Binding an acidic helical face of an ankyrin repeat protein

A surface that mixes exposed leucines with carboxylates poses two chemical problems at once. A binder has to cover the nonpolar side chains, and it has to do so without stripping water from the neighbouring acids unless it offers them new partners. The target here, an ankyrin repeat-containing protein from Actinomycetes (possibly a single domain of it), presents such a surface to a helical minibinder of 94 residues. All structures and binding outcomes described here come from computation, and none has been measured.

Target sequence: MTEIELSALREQAANGDSTALDLLIELAGERGDMDELRRLADNGSSDAADQLIELATELGDMNELRRLADNGNITAAEQLMELTEE

Starting binder: SSPEEIRRRARELYRRGEVSKLEAAGLVYAEVFLQTGSMAAGYREVVEVYSEIEREAREPPEVLTIPDIYDVLRERRPEIYRRVEELYERRRRQ

This is the structural model for those sequences.
Amino acid sequence: MTEIELSALREQAANGDSTALDLLIELAGERGDMDELRRLADNGSSDAADQLIELATELGDMNELRRLADNGNITAAEQLMELTEE
Amino acid sequence: SSPEEIRRRARELYRRGEVSKLEAAGLVYAEVFLQTGSMAAGYREVVEVYSEIEREAREPPEVLTIPDIYDVLRERRPEIYRRVEELYERRRRQ
């Protein structure tokens, strides 16, 4: 997959195409692309935030989970608590 | 069918003039997505089949996105499009 094709998908998602956004999130999740997921979540995608939390939990990235929790994400706060209690 | 076989069949249809390059990619996307439930898997095979067709036909590269794929399936293969859309909507309800 090339940067040209990713750039086109990003443009379509930014224009409001929900199918392009869903694909971007799925691709980012498969590749473990935390930066892409973070950008999408910060731009308002709850699905991207969910994927970011799942990936951060899988990797044990407590800094990411804490950042999301500090910004008001309740699911991230719950995941952070679960990781510290087990 | 393996992804390679799916792509090979679509390339043969294109070579015979039975489908456009975009429609060939749409068929590849649909079969892979319906088999796996993964848009990413389908899209990866679309990129690969497009590259294969362009190389074999010595055509210039062309950028393709999933909205174009959905449009061509809706226009040219509505029965397949309905199955793809049904699976896509089922996933979104998760």

In the starting model, binder helix 3 lays M39, A40 and Y43 across target L23 and L27, while binder S38 and R44 engage target E26 and E30, respectively. Helix 4 rests on target T19, and helix 5 reaches target D22 and E26. Each mutant is made from the current lead, initially the starting binder, and compared with it. Edits always refer to the binder.

1. P67Y ranks far lower than the starting binder and is dropped. Binder P67, in helix 4, only grazes target Q12 and D17, and the tyrosine mutant cannot be placed reliably on the target. So light a contact does not explain the loss. The large ring may lack room, or proline may help set the local backbone shape.

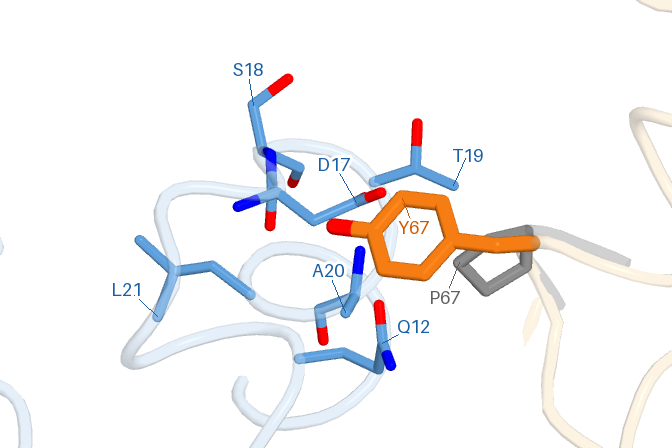
P67Y is overlaid on the earlier pose near target Q12, D17 and T19, with the old side chain in gray, the new one in orange and target residues in blue. Each close-up shows one of several predicted models, with close polar atoms joined by dashes; the discussion ignores those that don't recur across predictions.

2. Y43F+R44K is a poorer predicted binder, so the current lead stands. In helix 3, binder Y43 lies against target M1 and L23, and binder R44 forms a salt bridge with target E30. The edits keep both the ring and the charge, yet yield no dependable pose. Lysine may be a poor substitute for arginine's longer reach and broad guanidinium group, but this mutant does not separate the two edits.

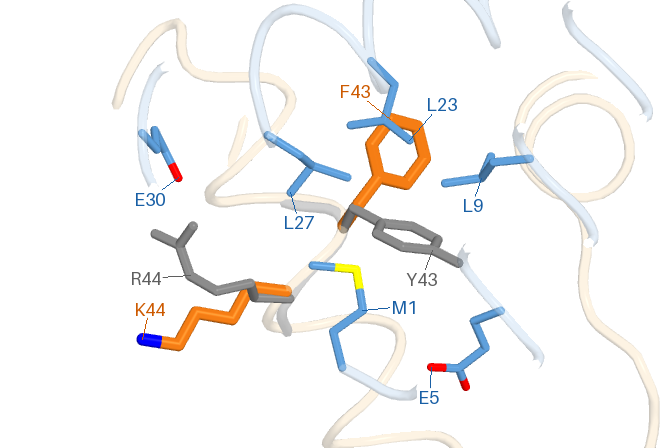
Y43F+R44K is overlaid on the earlier pose beside target M1, L23, L27 and E30.

3. With Y43I alone, computed binding goes down sharply, and the edit is discarded. The aromatic ring that covers target M1 and L23 gives way to a shorter, branched side chain, and the binder's placement becomes uncertain. Hydrophobicity alone seems insufficient here, perhaps because isoleucine cannot span the same surface.

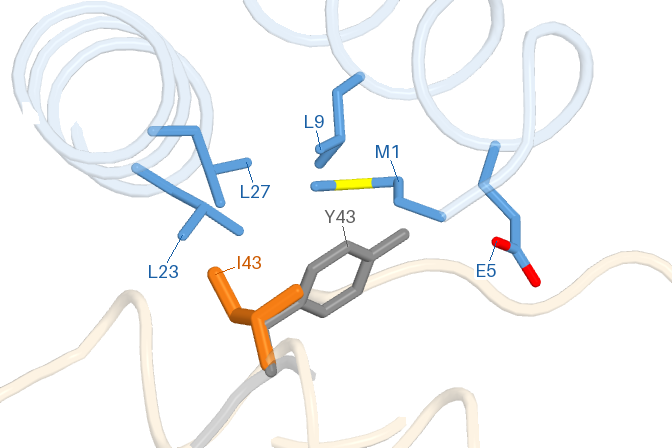
Y43I is shown on the earlier pose among target M1, L9, L23 and L27.

4. M39R+V63W underperforms badly in silico and is set aside. In the current lead, binder M39 in helix 3 touches target L23 and hydrogen-bonds through its backbone to target E26, while the binder's loop residue V63 meets target I4. The mutant has no trustworthy pose. A charge against leucine or an oversized ring in the loop could each be responsible.

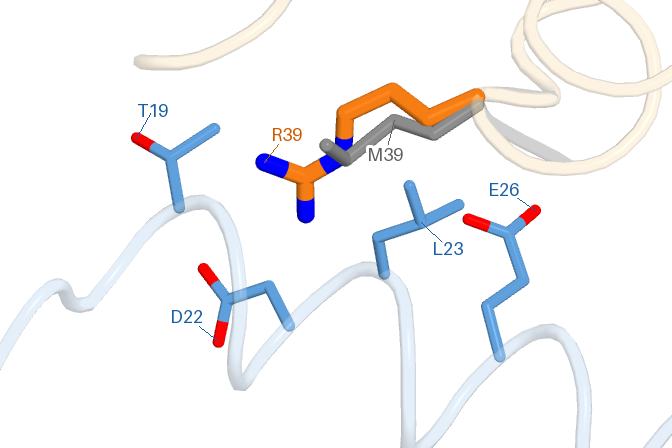
M39R is superimposed on the earlier pose near target D22, L23 and E26.

5. M39I+Y43I is predicted to be very harmful, and neither edit is kept. Both original side chains contact target L23 from helix 3, and without them no convincing complex emerges. Since Y43I causes a large loss by itself, the result says little about isoleucine at binder position 39.

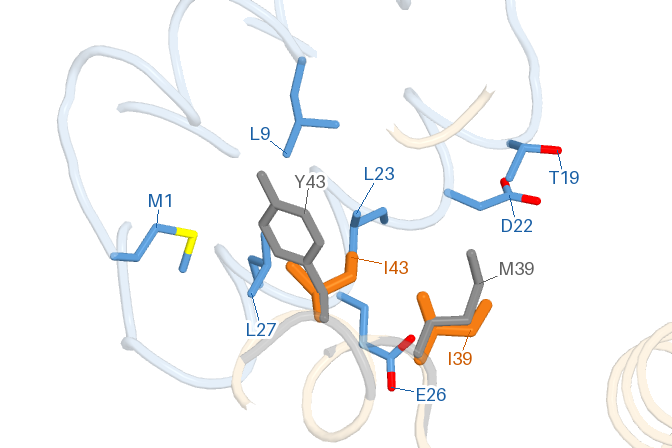
M39I+Y43I is laid onto the earlier pose around target M1, L23, E26 and L27.

6. T65S+R92K ranks higher and becomes the current lead. In the binder's loop, position 65 trades a glancing contact with target A8 for one with target Q12. In helix 5, the salt bridge from R92 to target D22 fades to a marginal lysine contact. The gains lie elsewhere: the backbones of binder L64 and I66 now hydrogen-bond to target Q12, and binder M39 reaches target D22. The smaller serine may let the loop settle closer, although neither edit is tested alone.

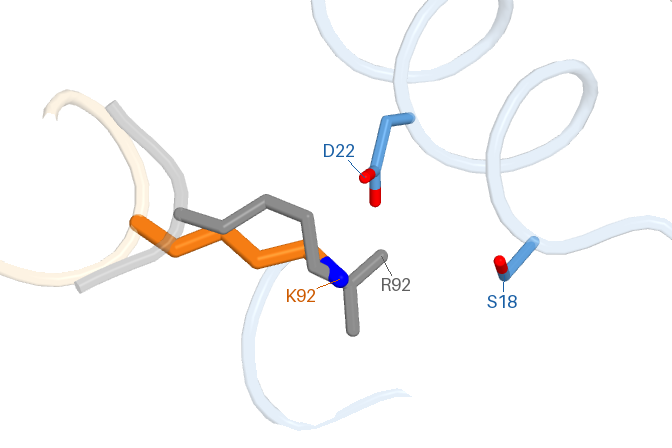
R92K is shown beside target S18 and D22.

7. Computed binding goes down with S38T+R44A, which is not carried forward. The binder's loop residue S38 hydrogen-bonds to target E26, whereas threonine only brushes target E26 and E30. Alanine at binder position 44 gives up the salt bridge to target E30. Binder A40 gains a backbone hydrogen bond to target E26, but binder M39 leaves target D22. Taking side-chain partners from two acids is a plausible cause, with each edit's share unknown.

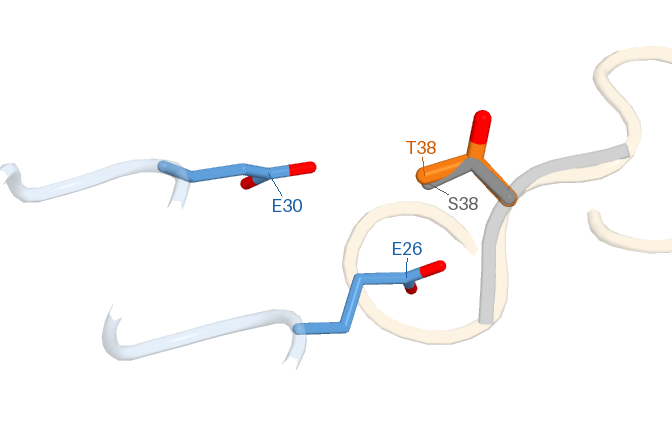
S38T is shown next to target E26 and E30.

8. Y43F+Y88R outperforms the current lead in silico and replaces it. Binder Y88, in helix 5, lies against target T19 and D22 and hydrogen-bonds to the latter. Arginine keeps the packing on target T19, hydrogen-bonds to it and to the backbone of target S18, and forms a salt bridge with target D22. Binder F43 still covers target L23 and L27, exchanging target M1 for E5. Binder L64 also meets target E5, while two links lapse: binder I66 to target Q12, and binder R91 to target E26. A cation with several hydrogen-bond donors seems well suited to this polar patch, but the credit belongs to the pair of edits.

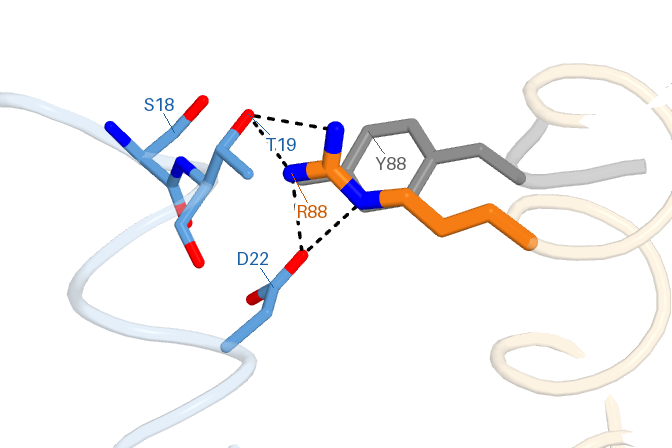
Y88R is shown with target S18, T19 and D22.

9. A40S is predicted to be harmful, and alanine stays. Both residues sit against target E26 and L27 from helix 3, and serine even adds a hydrogen bond to target E30, though binder L64 loses target E5. One reading is that dehydrating a hydroxyl beside leucine costs more than the new bond returns. An added hydrogen bond need not improve a design.

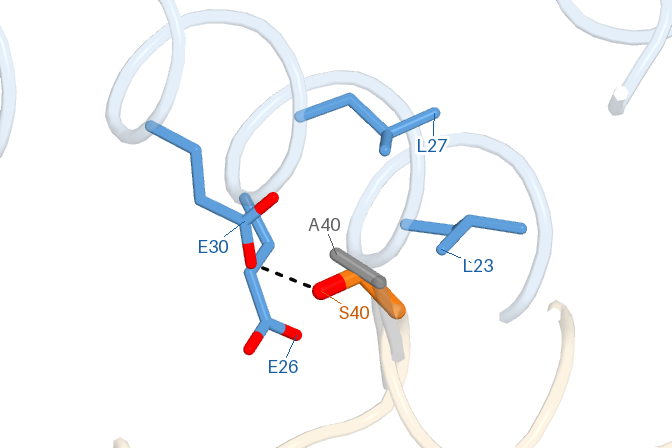
A40S is shown among target L23, E26, L27 and E30.

10. A40D+F43H is a far poorer predicted binder and is rejected. In the current lead, binder A40 and F43 together cover target L23 and L27, whereas the mutant's position is unresolved. Aspartate would bring negative charge close to target E26 and E30, and histidine would offer the leucines a smaller, more polar ring. Either or both may account for the loss.

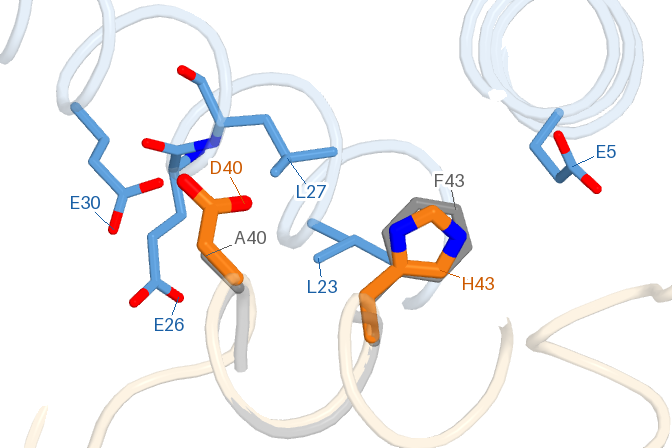
A40D+F43H is overlaid on the earlier pose near target L23, E26, L27 and E30.

11. For L64Q+Y70F, computed binding goes down steeply, leaving the current lead unchanged. Before the edits, the binder's loop residue L64 rests against target E5, and Y70 in helix 4 against target T19. One edit makes the loop more polar and the other removes a hydroxyl. With no reliable pose for the mutant, the contacts cannot say which matters.

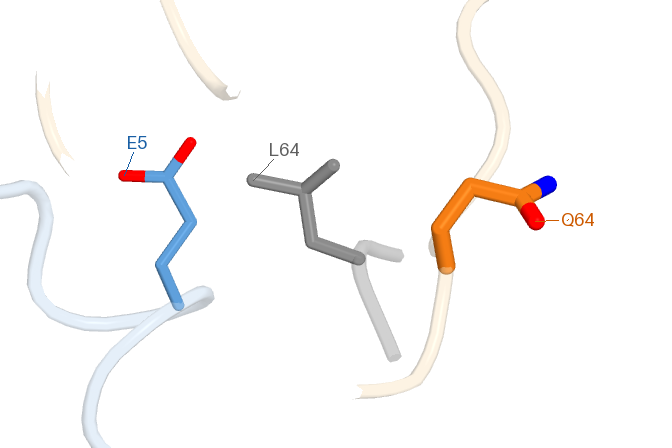
L64Q is shown beside target E5.

12. L64F is predicted to be harmless, ranking about level with the current lead, which is retained. Phenylalanine loses leucine's contact with target E5 and finds no lasting replacement. That side-chain contact therefore looks dispensable, and its loss is unlikely by itself to explain mutants 9 and 11.

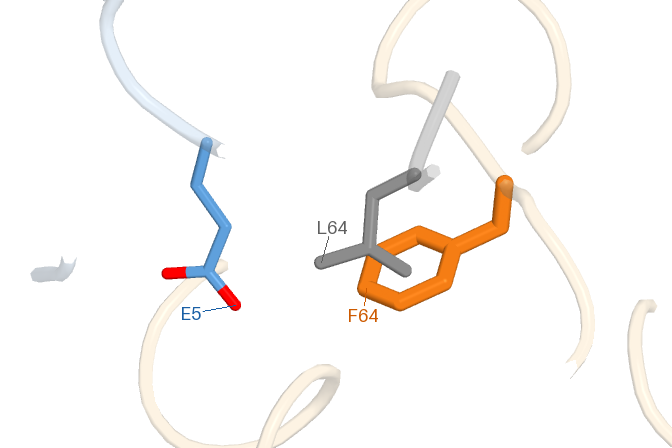
L64F is shown near target E5.

13. S38R+D68S leaves computed binding about the same and is not adopted. At binder position 38, arginine replaces serine's hydrogen bond to target E26 with packing on that residue and salt bridges to target E26 and E30. Position 68, in helix 4, has no stable target contact in either form. Binder A40 swaps its packing on target E26 for a backbone hydrogen bond, and binder L64 leaves target E5. The new ion pairs may only just repay the cost of dehydrating and ordering a long side chain.

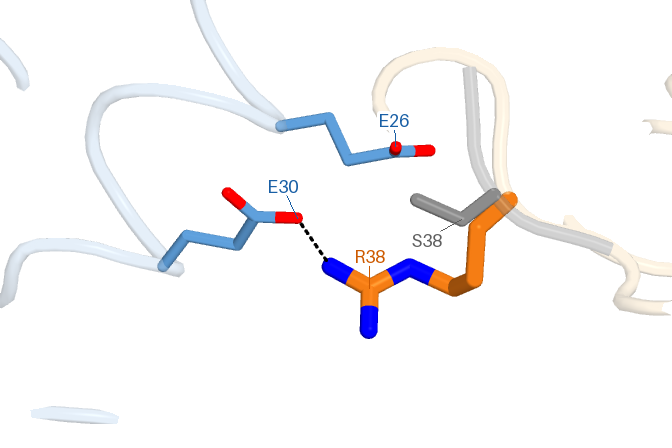
S38R is shown with target E26 and E30.

14. R88A ranks lower, so arginine is kept. Alanine loses the whole network with target S18, T19 and D22. Binder R91 regains its salt bridge to target E26, and the backbone of binder A40 bonds to the same acid, but these do not compensate. This single edit shows that R88 contributes to predicted binding relative to alanine, probably through that network.

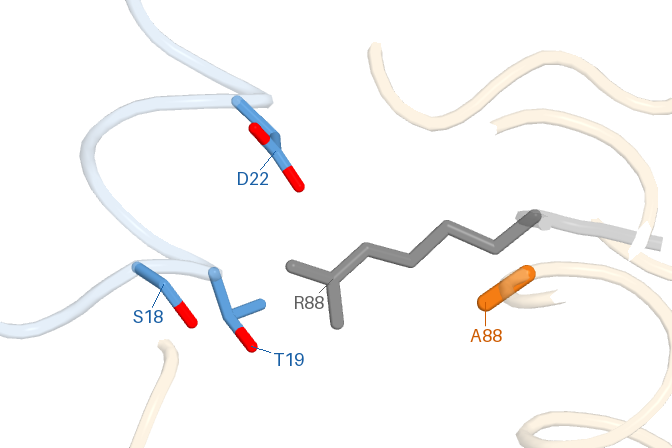
R88A is shown alongside target S18, T19 and D22.

15. A40S+F43Y underperforms in silico and is left behind. Binder S40 again adds a hydrogen bond to target E30. Tyrosine at binder position 43 holds target L23 and L27 but loses target E5, and binder R91 pairs with target E26. Because A40S ranks lower on its own, the result is no clear evidence against tyrosine.

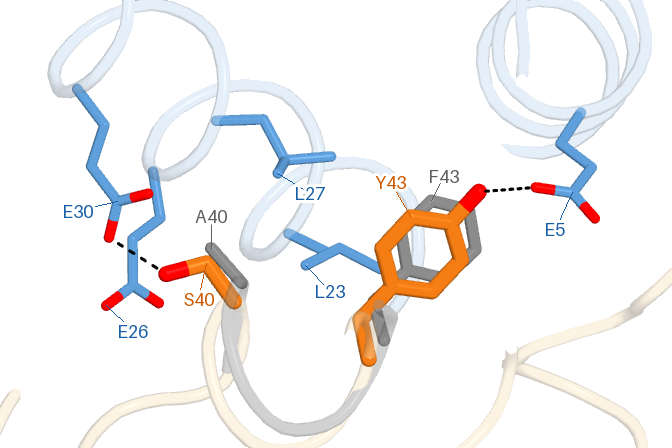
A40S+F43Y is shown among target E5, L23, L27 and E30.

16. Y70T is a better predicted binder and becomes the current lead. Threonine keeps the contact from helix 4 to target T19 with much less bulk. Binder M39 and F43 now also reach target T19, and binder A40 gains a backbone hydrogen bond to target E26. In exchange, binder A40 leaves target L27 and binder L64 leaves target E5. Removing the large ring may allow helices 3 and 4 to close around the target's threonine.

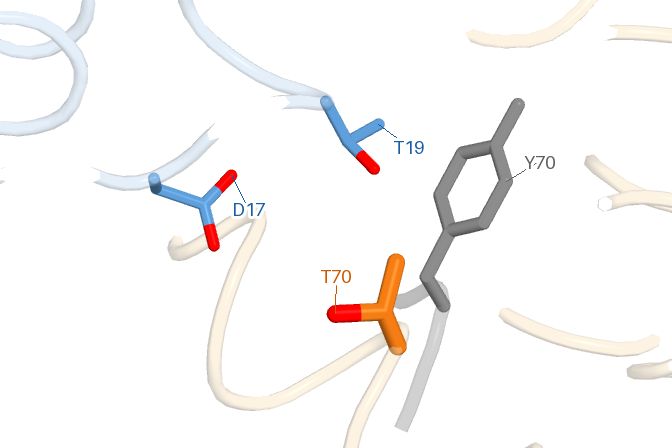
Y70T is shown near target D17 and T19.

The best design of the series is mutant 16, which carries Y43F+T65S+Y70T+Y88R+R92K. It ranks far higher than the starting binder, and its interface is predicted with confidence.

Final binder: SSPEEIRRRARELYRRGEVSKLEAAGLVYAEVFLQTGSMAAGFREVVEVYSEIEREAREPPEVLSIPDITDVLRERRPEIYRRVEELRERRKRQ

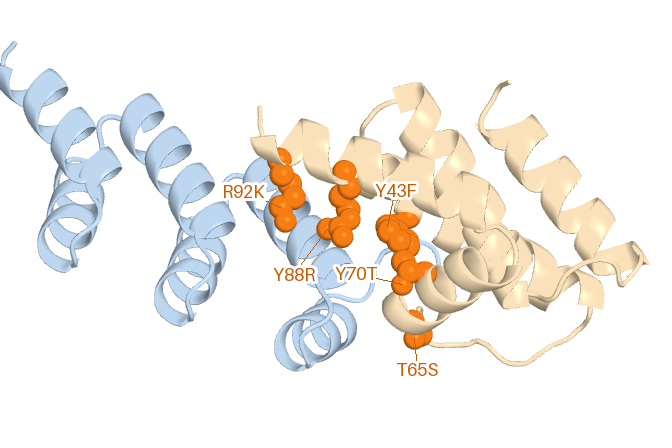
The whole final complex is shown with the target in pale blue, the binder in pale orange and the side chains that differ from the start as orange spheres.

Against this target, the predictions favor a closely fitted, largely nonpolar centre over target T19 and L23, supplied by binder M39, F43 and I66. Binder position 43 appears to need a broad aromatic ring, with no isolated comparison deciding between phenylalanine and tyrosine. Compact residues suit the flanks: alanine ranks above serine at binder position 40, threonine above tyrosine at 70, and proline far above tyrosine at 67. In the final model, binder L64 and I66 hold target Q12 through their backbones.

Around that centre, the predictions favor hydrogen-bond donors and cations facing the acids. Binder R88, at target S18, T19 and D22, has the most direct support. Binder S38 at target E26, R44 at target E30, and K92 at target D22 and D47 complete the rim, although these are tested only in paired edits, and extra charge at position 38 brings no evident gain. The clearest things to avoid are isoleucine at binder position 43, a bulky ring at 67, a polar side chain at 40 and truncation of R88. Paired edits also counsel caution over replacing binder R44, and over the combinations M39R+V63W and L64Q+Y70F.